Biochemist: The target is a DUF2591 domain-containing protein: MSMIESVEVRINDLSGRALDWAVAEADGLMPYPFKGEFLVLDGKTNAPLPKFSTDWAQGGPLRDNYDVGIEPGVPDGIPYAYVPGRDLDGSRGETALIALCRAIVSAKFGGFVKVPAVLVGGVV

The starting design is a 65-residue minibinder: SRKAKVLKKVKKKARKRAKGSPKPNAGRILKRLEDAADTLLEEIPEEDADDAQEALEFLIDRHFS

Structure prediction before any mutation:
Amino acid sequence: MSMIESVEVRINDLSGRALDWAVAEADGLMPYPFKGEFLVLDGKTNAPLPKFSTDWAQGGPLRDNYDVGIEPGVPDGIPYAYVPGRDLDGSRGETALIALCRAIVSAKFGGFVKVPAVLVGGVV
Amino acid sequence: SRKAKVLKKVKKKARKRAKGSPKPNAGRILKRLEDAADTLLEEIPEEDADDAQEALEFLIDRHFS
């Protein structure tokens, strides 16, 4: 049995490593805990959980992979992103990269996702 | 070896859970989990074998819950 407790989180509340975990699950990378760290399995390659939501080099390729639309300046100036074929609601974030990541997770899982509880405690 | 014992145990658990799974893609999930076990156990030192078992059992439980 897994020793890691998970909690259900609204997509719009995801940030930091919890959001990165959710992106990895949406992208099919099978994230898992190992020795106090988090890894992904990409095909037959093990690697650290990417910093999708805070490192443009790691998260930026997702824009093209999912054809994410990114809009600056919704009425309050907050970045907004959407995956084509969804309603115009999209996802917002403090940065365009956060909005992009949330849009991908929302497209896969809808409004909620389960993530390890330890990642929700404010670790970026 | 310790890693060899863990690999055998984890694959046995994954195969049992896949056999009992109602999921239509259980076979694809099983293959991915077996690949994950091979890859992780190949990369780590023997001293980390028990930590690897915990990680692989998390994946099995997550995907065959």

Where do they meet?

Structural biologist: Binder helices 2 and 3 cover a site made largely of strands. It includes the target's nonpolar Ile4, Trp21, Met30, Tyr32, Pro33, Phe34 and Leu41, along with its polar Glu25, Lys35, Asn46 and Lys114. Every structure and outcome here is computed, not measured.

Biochemist: Would F58V be expected to raise or lower binding?

Structural biologist: Lower it, most likely. Binder Phe58, on helix 3, rests against the target's Ile4, Trp21, Tyr32 and Pro33. Valine only grazes target Met3 and seems too small for this hydrophobic patch. Contacts elsewhere also rearrange. The starting design remains our template, the best design so far.

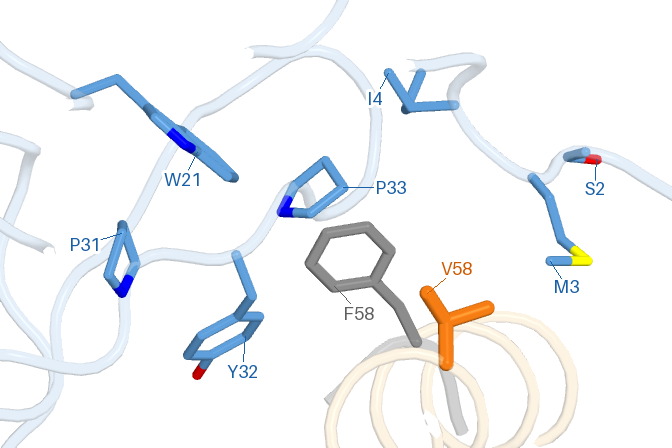
F58V, with the old side chain gray, the new one orange, and target residues including Ile4, Trp21 and Tyr32 blue. Throughout, dashed lines are the polar contacts of just the one model drawn; the description keeps to bonds found in a majority of the models.

Biochemist: Does R62W improve binding?

Structural biologist: Yes, by prediction. Binder Arg62, on helix 3, forms a salt bridge with target Glu25 and hydrogen bonds to Ser6 and the Lys114 backbone. Tryptophan hydrogen-bonds to Glu25 while lying against the target's Ile4, Ser6, Trp21, Lys114, Val115 and Pro116. Binder Ser65 also gains a hydrogen bond to Lys114. The broad ring's packing probably outweighs contacts lost around helix 2. This mutant becomes the template.

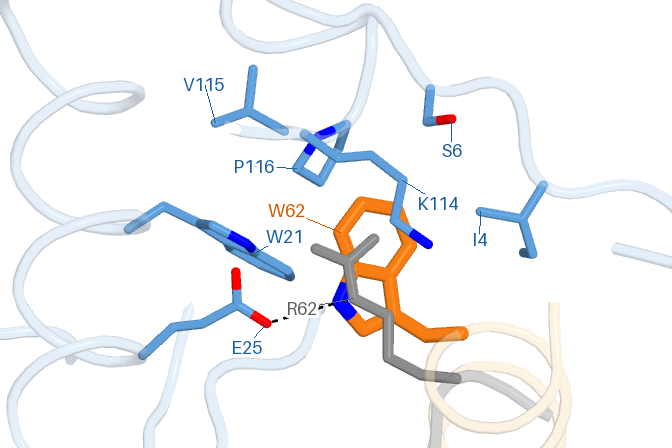
R62W beside target Trp21, Glu25, Lys114 and Pro116.

Biochemist: How would you classify R32L?

Structural biologist: As neutral for predicted affinity. Binder Arg32, on helix 2, touches target Met30 and hydrogen-bonds to the Gly28 backbone. Leucine merely brushes Met30, so that bond appears dispensable. The template keeps arginine, as neutral substitutions are not carried forward.

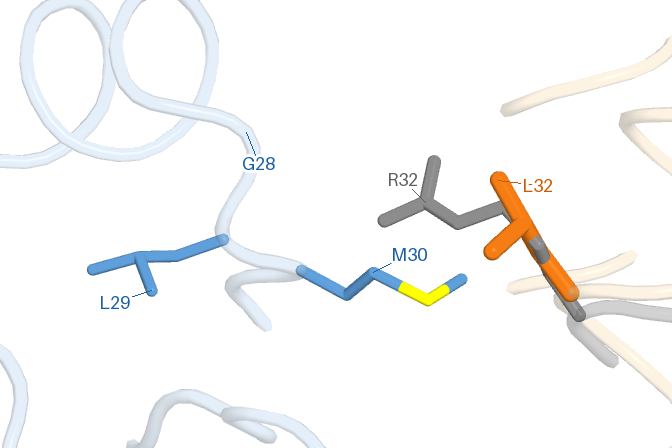
R32L beside target Gly28, Leu29 and Met30.

Biochemist: How would binding shift with E43L?

Structural biologist: It is predicted to strengthen. In the template, Glu43 on helix 2 hardly reaches target Lys44 and Asn46, whereas leucine settles against Thr45 and Asn46. Even polar residues offer carbon surfaces, which leucine may cover without the cost of burying a charge. The template now carries R62W and E43L.

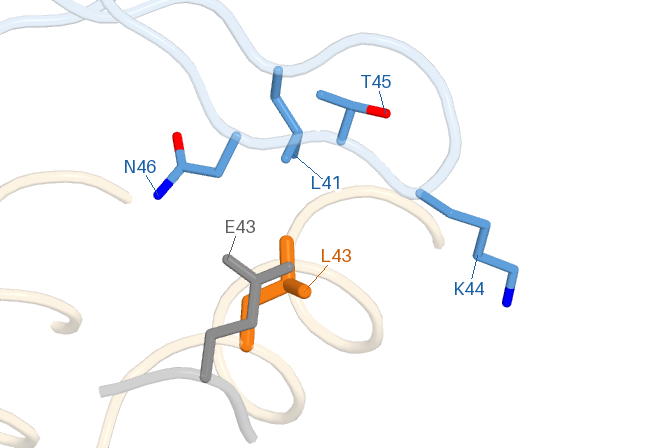
E43L beside target Lys44, Thr45 and Asn46.

Biochemist: Is L7A a gain-of-binding mutant?

Structural biologist: No, predicted binding holds level. Neither leucine nor alanine at this helix 1 position makes lasting contact with the target.

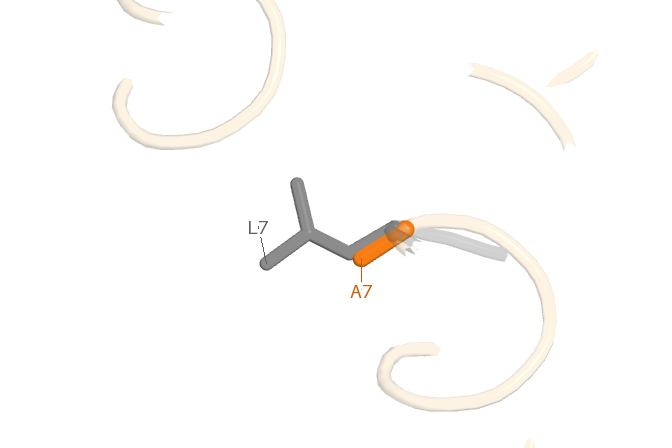
L7A, with no target residue close enough to draw.

Biochemist: Would L40S mature affinity?

Structural biologist: No, it sharply erodes predicted affinity. Binder Leu40, on helix 2, leans on target Tyr32, while serine only skims target Leu41. A small polar side chain probably leaves a gap beside the aromatic ring. Leucine stays.

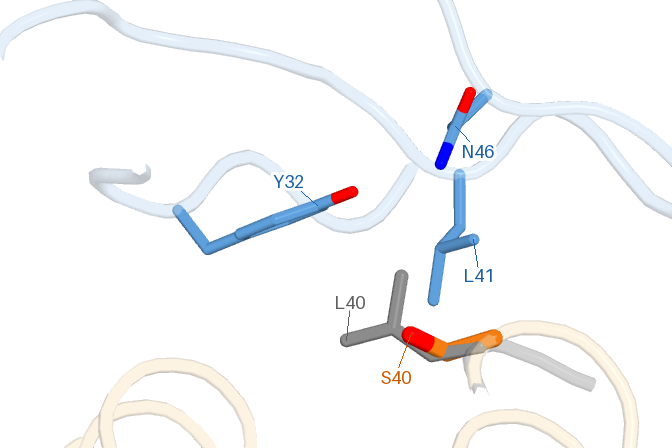
L40S beside target Tyr32, Leu41 and Asn46.

Biochemist: Should E42Q raise or lower binding?

Structural biologist: Neither, according to the prediction. This helix 2 position has no persistent target partner, with or without its charge.

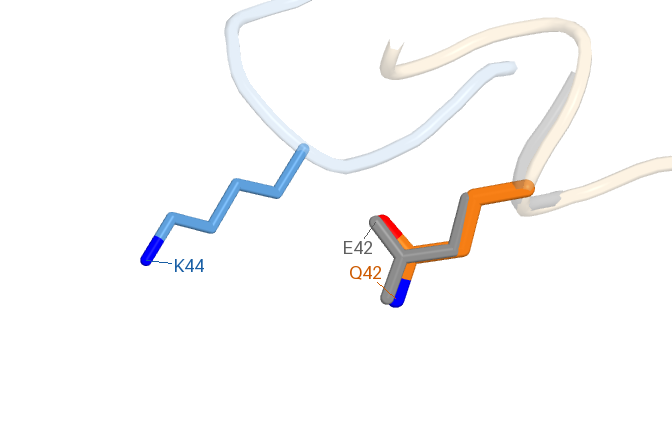
E42Q near target Lys44.

Biochemist: Does I44V improve binding?

Structural biologist: No, it is modelled as roughly neutral. Binder Ile44, in the loop after helix 2, touches target Phe34. The shorter valine does too, which apparently suffices, and binder Asp48 adds packing against target Lys35.

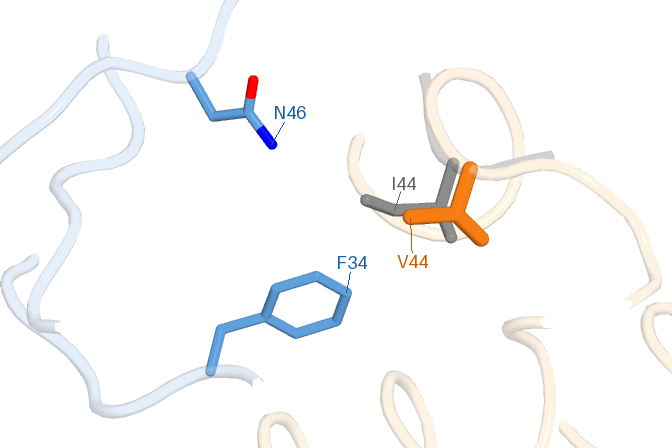
I44V beside target Phe34 and Asn46.

Biochemist: Is L43F affinity-enhancing, affinity-reducing or neutral?

Structural biologist: Affinity-reducing, by prediction. Phenylalanine retains leucine's contacts with target Thr45 and Asn46 and adds Lys44, so the contacts don't explain the loss. The rigid ring may fit less comfortably. Leucine stays.

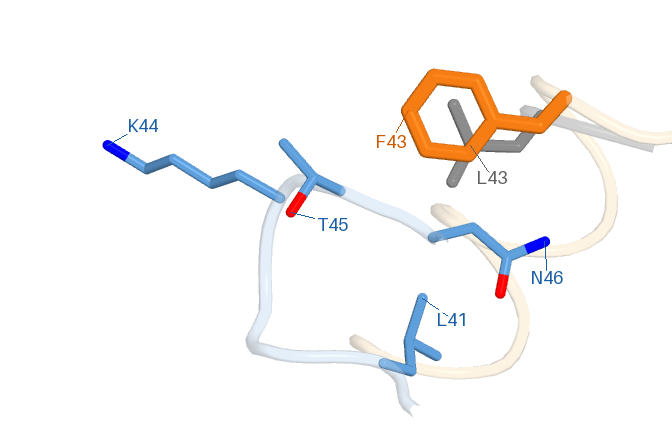
L43F beside target Lys44, Thr45 and Asn46.

Biochemist: How would binding shift with D51P?

Structural biologist: No real shift is expected. Binder Asp51 lies against target Phe34 and Lys35, and so does proline. Proline often disrupts helices, but may be tolerated this early in helix 3.

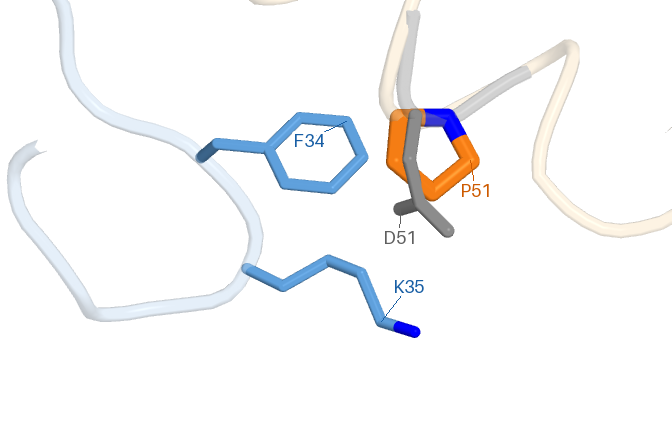
D51P beside target Phe34 and Lys35.

Biochemist: Does Q53E count as a gain of binding?

Structural biologist: No, the computed effect is neutral. Although on helix 3, neither glutamine nor glutamate engages the target steadily.

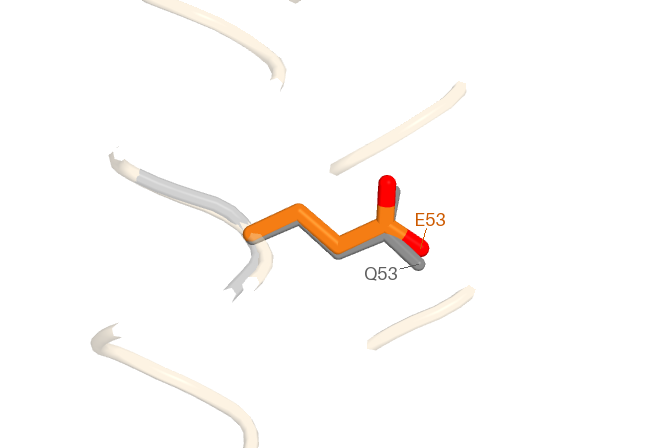
Q53E, with no target residue near enough to show.

Biochemist: Would D51Y be an affinity-maturing substitution?

Structural biologist: No, predicted affinity stays flat. Tyrosine meets target Phe34 and Lys35, as aspartate and proline do, suggesting that these contacts demand no particular chemistry.

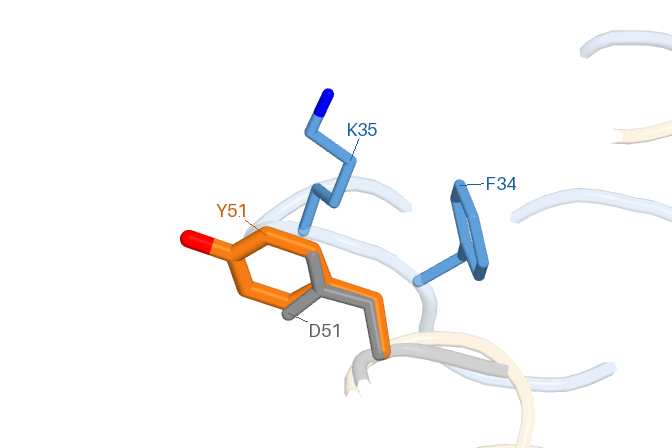
D51Y beside target Phe34 and Lys35.

Biochemist: Relative to the template, would D48L raise or lower binding?

Structural biologist: Neither is expected. Asp48, in the binder's loop, forms a salt bridge with target Lys35, and leucine packs against that lysine instead. The trade appears about even.

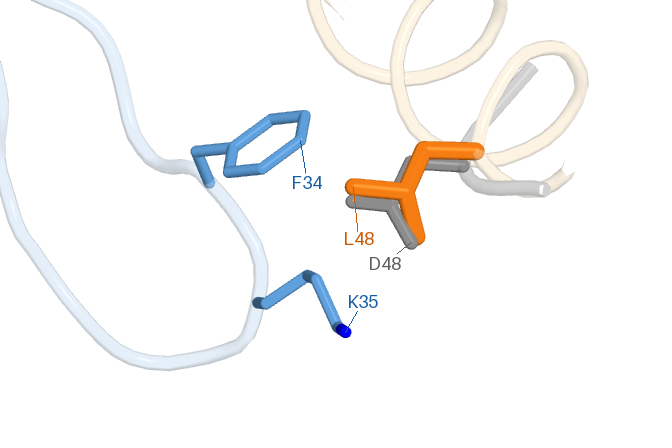
D48L beside target Phe34 and Lys35.

Biochemist: Does S65W improve binding?

Structural biologist: No, predicted binding gets worse. The binder's terminal Ser65 hydrogen-bonds to target Lys114. Tryptophan replaces that bond with packing, which seems a poor exchange at a chain end. Serine stays.

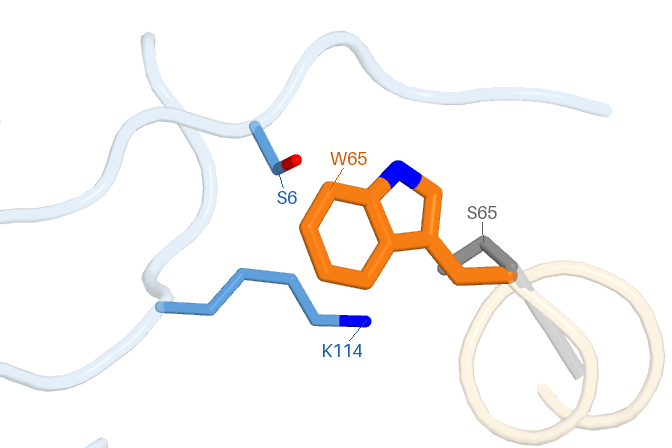
S65W beside target Ser6 and Lys114.

Biochemist: How would you classify F58V on the current template?

Structural biologist: As strongly affinity-reducing in the prediction. Valine retains phenylalanine's contacts with target Ile4 and Pro33 but loses Trp21 and Tyr32, suggesting that reaching those aromatic rings matters. Binder Leu33 also replaces Ala36 against target Met30. Phenylalanine stays.

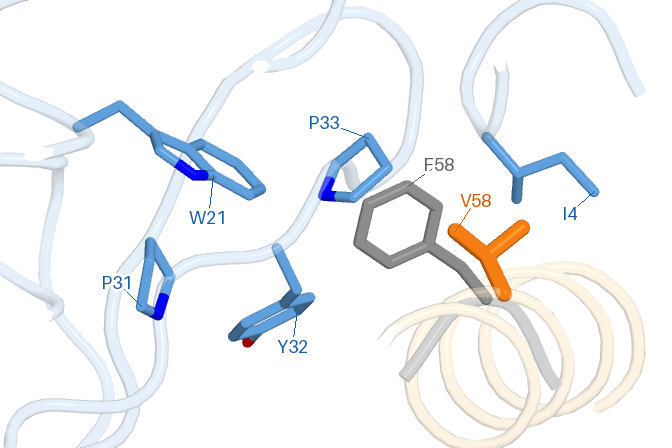
F58V beside target Ile4, Trp21, Tyr32 and Pro33.

Biochemist: How would binding respond to I44Q?

Structural biologist: It is expected to stay about the same. Glutamine touches target Phe34 as isoleucine and valine do, so this loop position seems to accept polar side chains too.

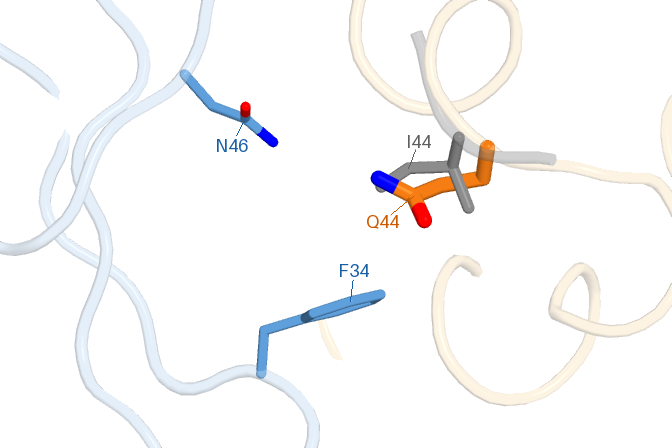
I44Q beside target Phe34 and Asn46.

Biochemist: Is A55Y a gain-of-binding mutant?

Structural biologist: No, it suffers a large predicted loss. Binder Ala55, on helix 3, sits against target Tyr32. The mutant cannot be placed reliably on the target, so its contacts are unknown, but tyrosine plausibly overfills a space suited to a methyl group. Alanine stays.

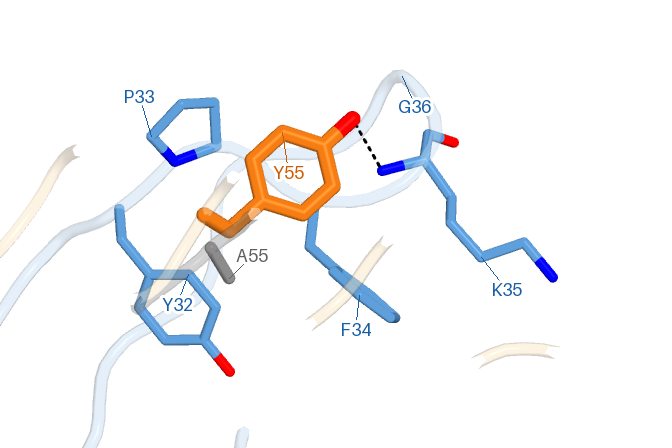
A55Y beside target Tyr32, Pro33 and Phe34.

Biochemist: Would L43H mature affinity?

Structural biologist: No, it erodes computed affinity. Histidine gives up leucine's packing against target Thr45 and Asn46 and scarcely meets Lys44. As with phenylalanine, a flat ring seems to suit this spot less than a branched aliphatic chain. Leucine stays.

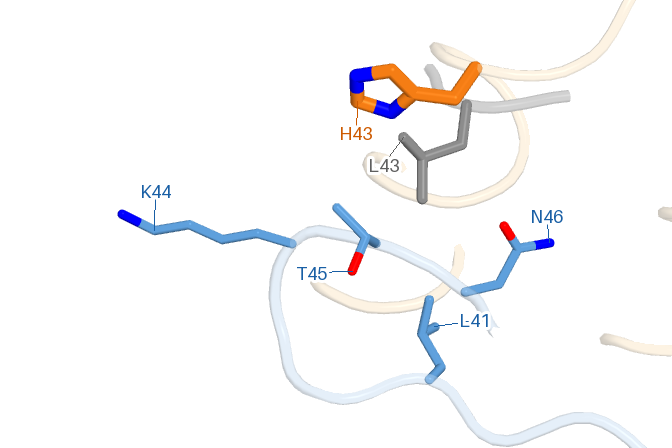
L43H beside target Lys44, Thr45 and Asn46.

Biochemist: Would you expect F58M to raise or lower binding?

Structural biologist: Lower it, by prediction. Methionine preserves contact with target Tyr32 and Pro33 but loses Ile4 and Trp21, and binder Ala36 slips off target Met30. Like valine, it is hydrophobic yet apparently cannot span the patch as phenylalanine does. The template is unchanged.

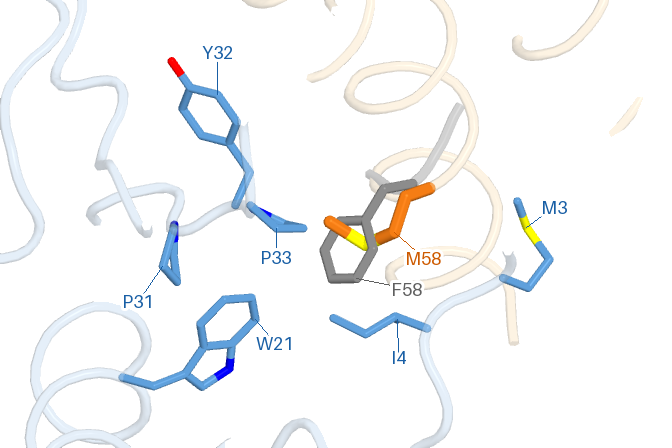
F58M beside target Ile4, Trp21, Tyr32 and Pro33.

Biochemist: Which design ranks best overall?

Structural biologist: The one with R62W and E43L, predicted to bind far better than the start: SRKAKVLKKVKKKARKRAKGSPKPNAGRILKRLEDAADTLLELIPEEDADDAQEALEFLIDWHFS

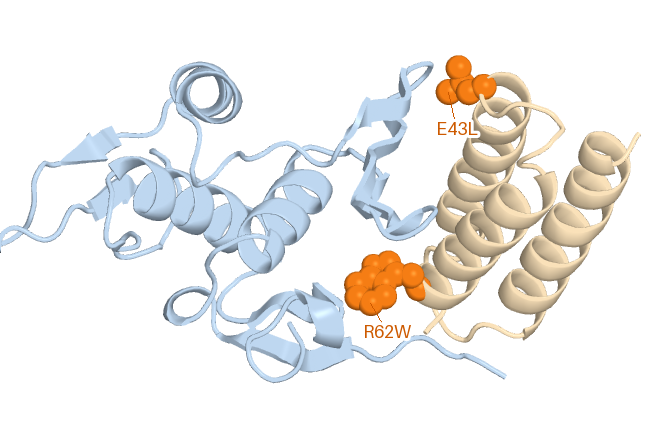
The whole complex, with the target pale blue, the binder pale orange, and the binder's Leu43 and Trp62 side chains as orange spheres.

Biochemist: What does this target want from a binder?

Structural biologist: The predictions favor closely fitted hydrophobic packing around the target's Trp21 and Tyr32. On binder helix 3, that means Phe58 spanning both rings, a small Ala55 against Tyr32, and Trp62 combining broad packing with a hydrogen bond to target Glu25. On helix 2, they favor Leu40 against target Tyr32 and Leu43 against target Thr45 and Asn46. At the binder's end, Ser65, hydrogen-bonded to target Lys114, is preferred to tryptophan.

They argue against valine or methionine at binder position 58, bulk at 55, a small polar residue at 40, and glutamate or rings at 43. Binder positions 32, 44, 48 and 51 touch the target yet tolerate the substitutions tried, as do 7, 42 and 53, which lack steady contact. Side-chain choice appears to matter most at 40, 43, 55, 58 and 62, where the predictions favor the shape that fits over size or hydrophobicity alone.